Side-chain substitutions in an antibody Fv against a secreted protein

The site on this target, a secreted protein, posed a mixed chemical problem. Its helical part presented methionines and small hydrophobic residues around a polar glutamine, while the adjoining strand carried charged side chains among a leucine and a tyrosine. A binder had to cover the nonpolar surface without leaving buried polar groups unpaired.

Target sequence: MFVTVVAVLCRLGASASGACVEEIVTDSNMTPEISMMQCAVGAQAPLAKWMGEHPIYHANWRLERYKCVPGHYEIKGRA

Starting Fv: VH: QVQLQESGPGLVKPSETLSLTCTVSGFSISDNAWHWVRQAPGKGLEWLGVILGDESSAYNTPFTSRLTISVDTSKNQFSLKLSSVTAADTAVYYCARNDSTAFDHWGQGTLVTVSS VL: EIVLTQSPDFQSVTPKEKVTITCRASQSIGFYLHWYQQKPDQSPKLLIKHASTLQSGIPSRFSGSGSGTDFTLTINSLEAEDAATYYCQQAASVPWTFGQGTKLEIK

Predicted starting complex, target first:
């Protein structure tokens, strides 16, 4: 089954309710062995690594949550 | 508002099966991961396992042979069965929702005593 | 399995004082550590997620810090209602594990 891992990221600072964005972290094309269960209980450490290495999100952002999506996922605002 | 409520017998005899149900309201059980956590009297918290809306489940290693977690999406419920119980299984059992980061909602807990 | 060791196991403190509770992980867990408060006969309540993010509705006197293996929960100006047992929990690796707890009492 195809799985997509989506991060919901929110900006740190004085506007704690500031805009949050979605990013695709990985999917079954990039991580072929990924399952819904591995996403649900095992994705947090890989997400920390992904954020720390990200050119934008390595600083001044926090992970609000992540989504484990069966199938492909369209980020909001992309058609 | 998300609410979780455990239900089931409070007393179970040794060697029998402990059976609990968690009823979820205010949120669809299909959308998150649903967990069982227990706490023996005067002790700390112990994660038991998880189930998803698609019936995928995972269990903590000591429980893989005795524990079954199941889900009924039509009733918005998930359940725990723990077989071959002993006095060591006496605990408060909590159902909990994980918001993809942490346990943000817990049931009130139900004490299950394993005694003759 | 990742073992979380809290310190101290028990502390009796005077209201208005600052309290510090530590949690040490047996291996690096990044920032995937959460703190819970449990009052007697109640279910746990989430205080801090991702080491330092305060959960909505939690008083600002609570704060968290740390990453890797060493984490701290701080309560600035302790209040009587803060008498509880506090648990850290890691979510970096299955099985998810909790610290043994730190019980705070108010003098």
């Amino acid at each position: 089954m195809f799985v997509t891992v989506v991060a919901v990221l929110c900006r740190l600072g004085a506007s704690a309710s500031g805009a949050c964005v979605e990013e695709i972290v990985t999917d079954s094309n990039m991580t072929p062995e990924i399952s819904m269960m591995q996403c649900a209980v095992g994705a947090q450490a890989p997400l920390a690594k992904w954020m720390g290495e990200h050119p934008i999100y390595h600083a001044n952002w926090r992970l609000e949550r992540y989504k484990c999506v069966p199938g492909h996922y369209e980020i909001k605002g992309r058609a | 508002q998300v609410q979780l409520q455990e239900s089931g017998p409070g007393l179970v005899k040794p060697s029998e099966t402990l059976s609990l149900t968690c009823t979820v309201s205010g949120f669809s059980i299909s959308d998150n991961a649903w967990h069982w956590v227990r706490q023996a009297p005067g002790k700390g918290l112990e994660w038991l396992g998880v189930i998803l809306g698609d019936e995928s489940s995972a269990y903590n290693t000591p429980f893989t042979s005795r524990l079954t977690i199941s889900v009924d999406t039509s009733k918005n419920q998930f359940s725990l069965k723990l077989s071959s119980v002993t006095a060591a299984d006496t605990a408060v059992y909590y159902c909990a929702r994980n918001d993809s980061t942490a346990f943000d909602h817990w049931g009130q807990g139900t004490l299950v005593t394993v005694s003759s | 399995e990742i073992v979380l060791t809290q310190s101290p196991d028990f502390q009796s403190v005077t209201p208005k004082e600052k309290v510090t509770i530590t949690c040490r992980a047996s291996q690096s867990i990044g920032f995937y550590l959460h703190w819970y408060q449990q009052k007697p006969d109640q279910s746990p309540k989430l205080l801090i997620k991702h080491a330092s993010t305060l959960q909505s509705g939690i008083p600002s006197r609570f704060s968290g810090s740390g990453s890797g293996t060493d984490f701290t929960l701080t309560i600035n100006s302790l209040e009587a209602e803060d008498a509880a047992t506090y648990y850290c929990q890691q979510a970096a690796s299955v099985p998810w594990t909790f610290g043994q707890g730190t019980k705070l009492e108010i003098k």

All structures and binding changes were computed from modelled interfaces, not measured. Antibody residues are marked HC (heavy chain) or LC (light chain) and numbered sequentially along each chain; unmarked residues belong to the target.

In the starting design, HC CDR2 lay against target M36, M37, A40 and V41, and HC CDR3 met R65 and Y66. The LC reached from V41 and Q44 to L63 and E64. Each variant was built on and compared with the reference, the best design up to that point.

(1) HC S57Y/A58G altered two CDR2 neighbours: the serine grazed target M37, and the alanine rested against it. The variant was predicted to bind worse. It yielded no reliable pose, so the cost of tyrosine's bulk could not be separated from that of losing alanine's methyl group.

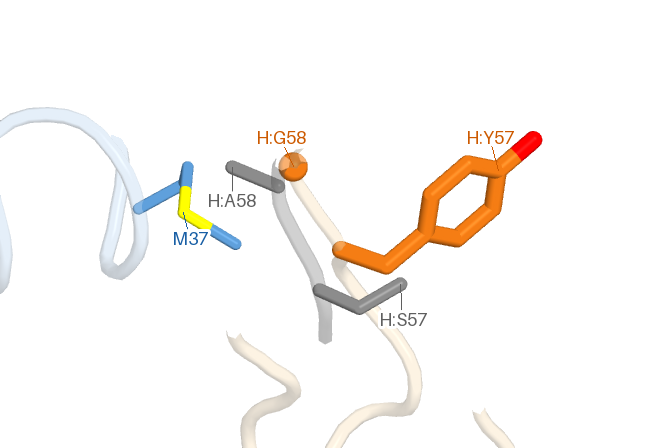
HC S57Y/A58G beside target M37, with old side chains in gray, new ones in orange and the target in blue. Dashes in these pictures mark polar contacts in a single prediction; the text counts only contacts that most of the models share.

(2) HC D99W/LC W96S changed both CDR3 loops. The aspartate had brushed target R65, while the tryptophan lay against V41 and hydrogen-bonded to its backbone. Predicted binding was worse, and the complex could not be modelled with confidence. Uncovering V41 was one plausible cause, although the bulky HC substitution may also have contributed.

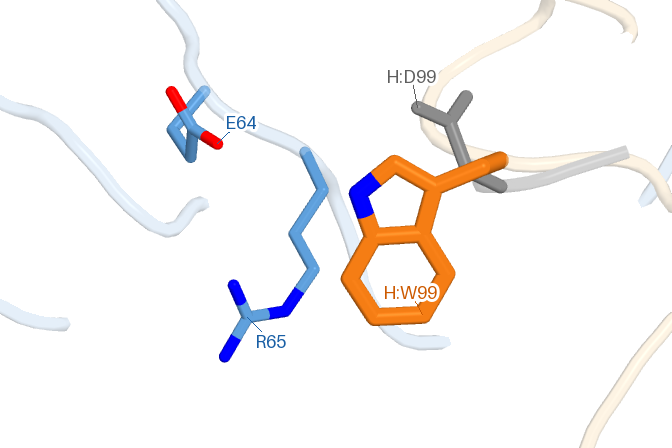
HC D99W near target E64 and R65, with the variant laid onto the reference pose.

(3) HC L52K replaced the CDR2 leucine that contacted target M36, M37 and A40. This single substitution was predicted to weaken binding. No dependable structure emerged, but a charged amine would probably be poorly accommodated on a hydrophobic patch that offered nothing to replace its water.

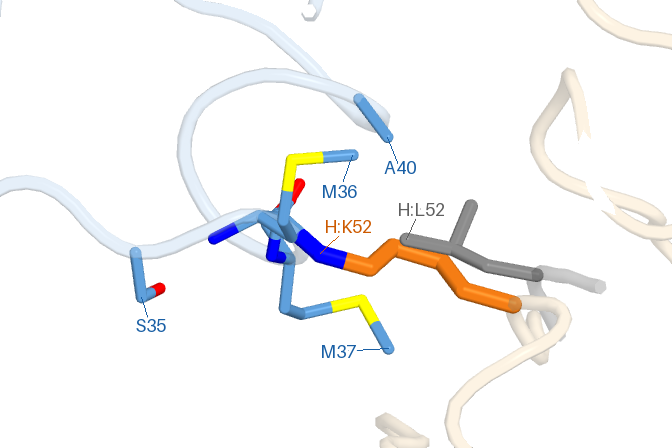
HC L52K with target S35, M36, M37 and A40.

(4) HC A58K/LC A92Y enlarged two alanines, the first against target M37 and the second, in CDR3, just reaching A45. The variant was predicted to bind better and became the reference. HC K58 kept the M37 contact, LC Y92 settled against A45, and HC T101 gained contact with Q44. Fuller coverage of the helix by the tyrosine ring may have helped, though neither substitution was tested alone.

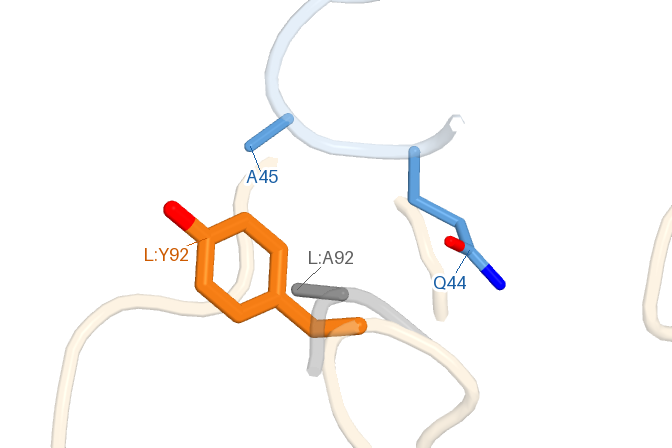
LC A92Y beside target Q44 and A45.

(5) LC A91G removed a methyl group from a CDR3 residue whose backbone hydrogen-bonded to target Q44. Predicted binding improved, and the glycine was carried forward. The same bond persisted, so the contacts did not explain the gain; glycine may have allowed a less strained loop.

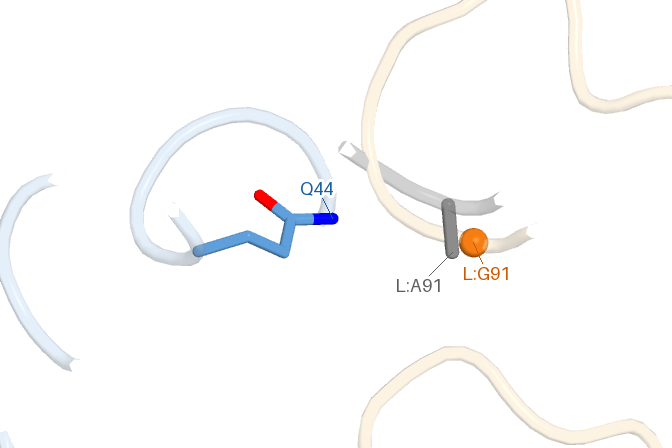
LC A91G next to target Q44.

(6) HC S56G/LC Y32K exchanged a CDR2 serine at the edge of target M37 and a CDR1 tyrosine that lay on Q44 and bonded to its backbone. The pair was predicted to bind worse. HC G56 remained marginal, and LC K32 only grazed Q44 and Y66. Elsewhere, the HC gained contacts with M36, A40 and V41, but HC T101 left Q44, and the hydrogen bonds from LC H50 to L63 and LC T53 to R62 disappeared. Losing the ring may have loosened the LC's hold on the strand.

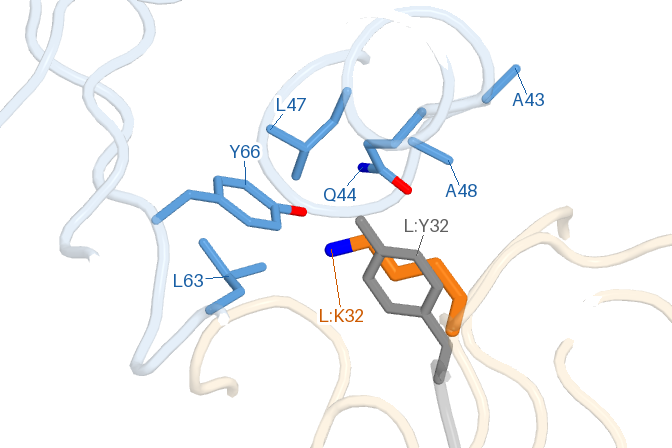
LC Y32K among target Q44, L47, A48, L63 and Y66.

(7) HC S56F/T101S put a ring on the peripheral position near target M37 and trimmed the CDR3 threonine that touched Q44 and Y66. Binding was predicted to be far worse, with no trustworthy pose. Crowding by phenylalanine or loss of threonine's methyl packing could each have been responsible.

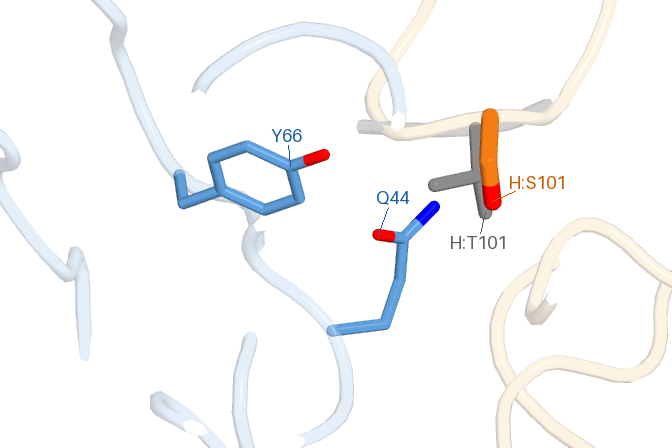
HC T101S near target Q44 and Y66, with the variant superimposed on the reference pose.

(8) LC Y92H/V94P changed the CDR3 tyrosine covering target Q44 and A45 and the valine against V41. This variant was predicted to bind much worse. Proline still met V41, but histidine only skimmed V41, Q44 and A45. LC T53 lost its bond to R62, while LC F31 gained contact with A48. The smaller, more polar ring probably covered the helix less well, although proline may also have constrained the loop.

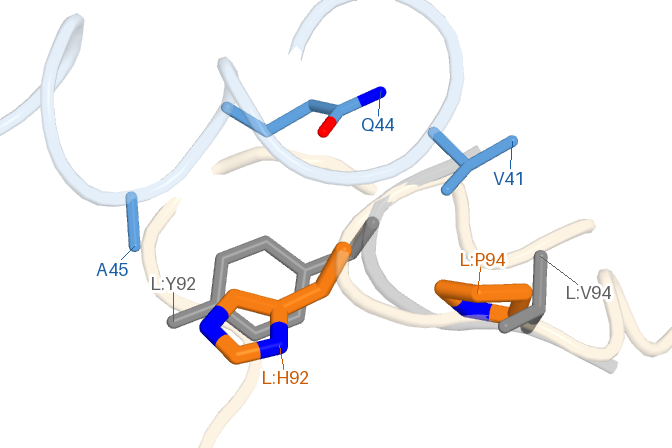
LC Y92H/V94P with target V41, Q44 and A45.

(9) HC V50A/S56T shortened a CDR2 valine resting on target M37 and added a methyl group to the serine at that methionine's edge. Predicted binding fell sharply, and no reliable pose was found. The valine had made the fuller contact, so a gap beside M37 was a plausible but unconfirmed cause.

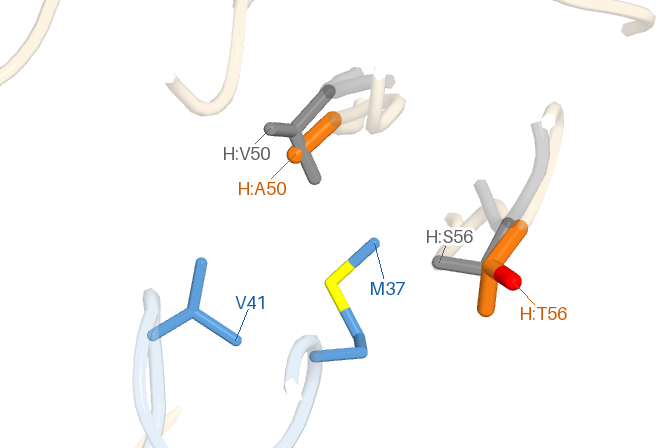
HC V50A/S56T near target M37 and V41.

(10) LC Y32F/W96Y exchanged two aromatics: the tyrosine that contacted target Q44 and bonded to its backbone, and the tryptophan against V41. The variant was predicted to bind better and replaced the reference. LC F32 gave up the hydrogen bond but contacted both Q44 and L63, while LC Y96 formed a hydrogen bond to Q44. The hydroxyl at LC position 32 thus appeared dispensable, at least when Q44 gained another polar partner. The benefit could be assigned only to the pair.

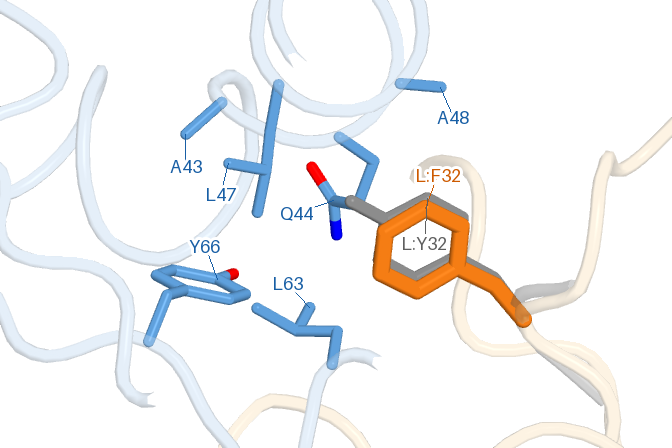
LC Y32F among target Q44, L47, A48, L63 and Y66.

(11) HC V50W/LC F32Q enlarged the valine on target M37 and replaced the ring spanning Q44 and L63 with an amide. The combination was predicted to bind far worse. It could not be placed reliably; tryptophan may have overfilled the space by M37, while glutamine offered little nonpolar surface to L63.

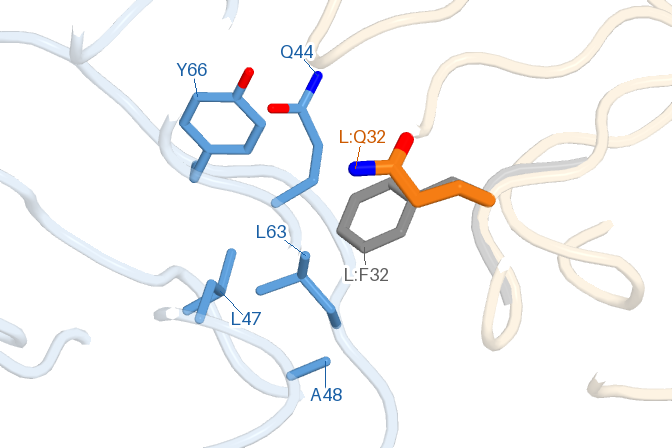
LC F32Q near target Q44, L63 and Y66, with the variant laid onto the reference pose.

(12) LC V94T introduced a hydroxyl into the branched side chain against target V41. Predicted binding was about the same, and the reference kept valine. Threonine preserved the V41 contact, although the backbone bond from LC Y92 to Q44 was lost. Shape seemed to matter more here than strict hydrophobicity.

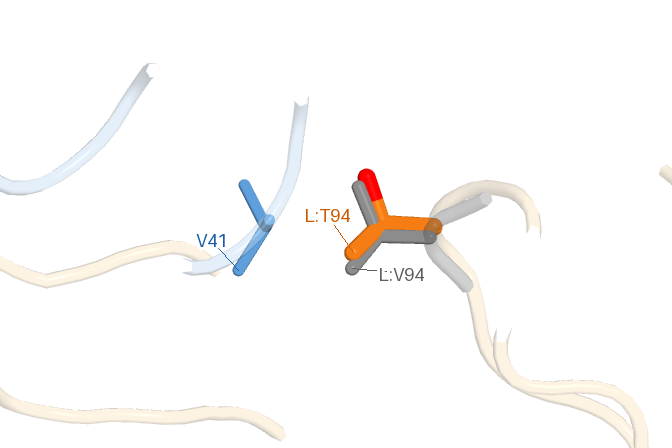
LC V94T beside target V41.

(13) HC D99W/LC Y92L replaced an aspartate that by then formed a salt bridge with target R65, and the tyrosine that covered Q44 and A45 and bonded to Q44 through its own backbone. Much worse binding was predicted. Both new side chains touched the same target residues, but the salt bridge and backbone bond were gone. Those losses probably outweighed any relief from LC K49 no longer lying near the similarly charged R65.

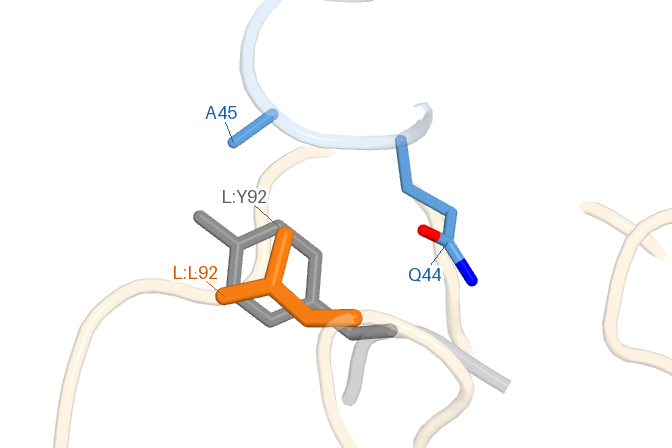
LC Y92L with target Q44 and A45.

(14) HC S100V/LC Y96R altered two hydrogen-bonding CDR3 residues. The serine had contacted target R65 and Y66 and bonded to the Y66 backbone, and the tyrosine had bonded to Q44. The variant was predicted to bind far worse. Valine kept the packing without the bond, and arginine merely brushed A40, V41 and Q44. Contacts from HC T101 to Y66 and LC F31 to M51 also vanished. Losing hydrogen bonds to both strand and helix was the likely cost.

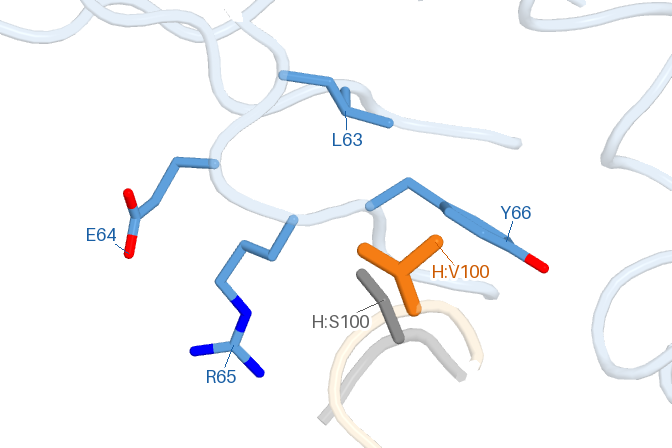
HC S100V alongside target L63, E64, R65 and Y66.

(15) HC L52Y/S57R placed larger residues at the leucine on target M36, M37 and A40 and the serine bordering M37. Predicted binding was much worse, and the pose was uncertain. Together with HC L52K, this suggested that the patch preferred a compact nonpolar side chain, though the arginine could have shared responsibility.

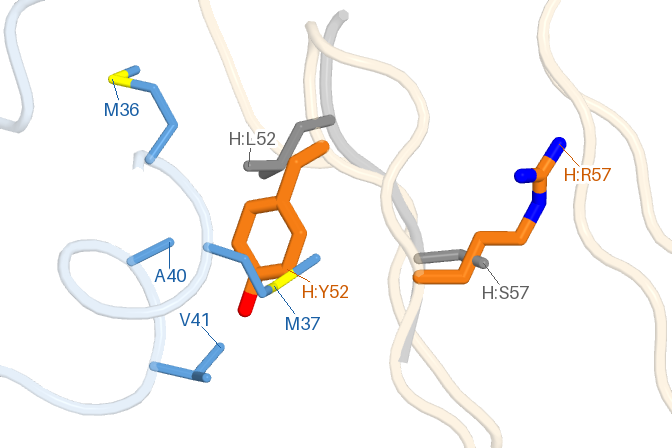
HC L52Y/S57R near target M36, M37, A40 and V41, with the variant superimposed on the reference pose.

(16) HC T101Q lengthened the CDR3 residue lying against target Q44 and Y66. It was predicted to bind worse. Glutamine retained both contacts and added hydrogen bonds to Y66 and the A40 backbone, but LC Y92 lost its backbone bond to Q44. The new bonds may not have repaid the cost of burying and ordering a longer polar side chain.

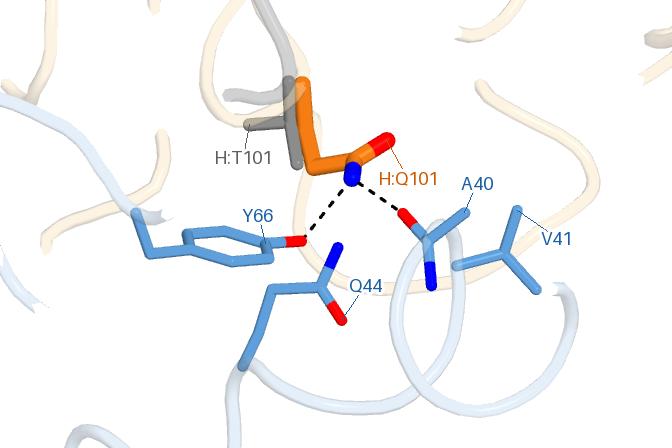
HC T101Q among target A40, V41, Q44 and Y66.

(17) HC V50Y/LC F32N put an aromatic residue in place of the valine on target M37 and a short amide in place of the ring on Q44 and L63. This variant was predicted to bind far worse and gave no dependable pose. As in variant 11, crowding near M37, lost aromatic packing or both may have been at fault.

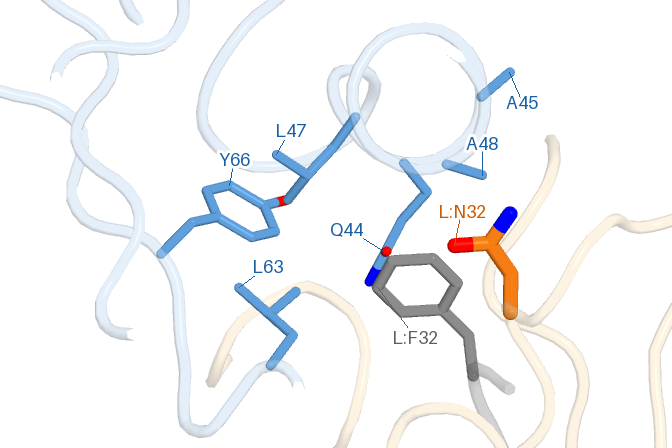
LC F32N with target Q44, A45, L47, A48, L63 and Y66.

Variant 10 was the best design overall. It carried HC A58K and LC Y32F/A91G/A92Y/W96Y, had a confidently modelled interface, and was predicted to bind far better than the starting Fv.

Final Fv: VH: QVQLQESGPGLVKPSETLSLTCTVSGFSISDNAWHWVRQAPGKGLEWLGVILGDESSKYNTPFTSRLTISVDTSKNQFSLKLSSVTAADTAVYYCARNDSTAFDHWGQGTLVTVSS VL: EIVLTQSPDFQSVTPKEKVTITCRASQSIGFFLHWYQQKPDQSPKLLIKHASTLQSGIPSRFSGSGSGTDFTLTINSLEAEDAATYYCQQGYSVPYTFGQGTKLEIK

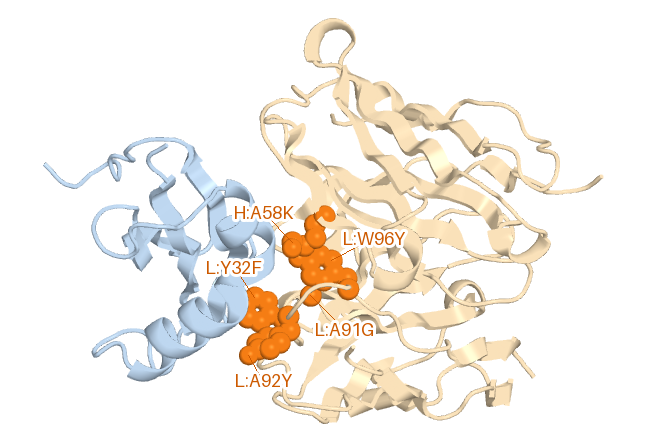
The final complex, with the target pale blue, the Fv pale orange and side chains that differ from the start as orange spheres.

On the hydrophobic patch formed by target M36, M37, A40 and V41, the predictions favored medium-sized aliphatic side chains: HC V50, HC L52 and LC V94, where threonine also served. Lysine fitted at HC position 58, presumably through its hydrocarbon stem. Around Q44, they favored aromatic packing from LC F32 and LC Y92, with hydrogen bonds from LC Y96 and the backbones of LC G91 and LC Y92.

Along the strand, the favored design paired HC D99 with R65 and LC K49 with E64, and placed the small hydroxyl-bearing HC S100 and HC T101 against Y66. LC H50 and LC T53 added hydrogen bonds to the L63 backbone and R62, respectively.

Single substitutions argued against lysine at HC position 52 and glutamine at HC position 101, despite the latter's extra hydrogen bonds. Paired substitutions argued, less directly, against resizing HC V50, placing nonaromatic polar residues at LC position 32, shrinking LC Y92, or trading the polar contacts of HC CDR3 for hydrophobic bulk.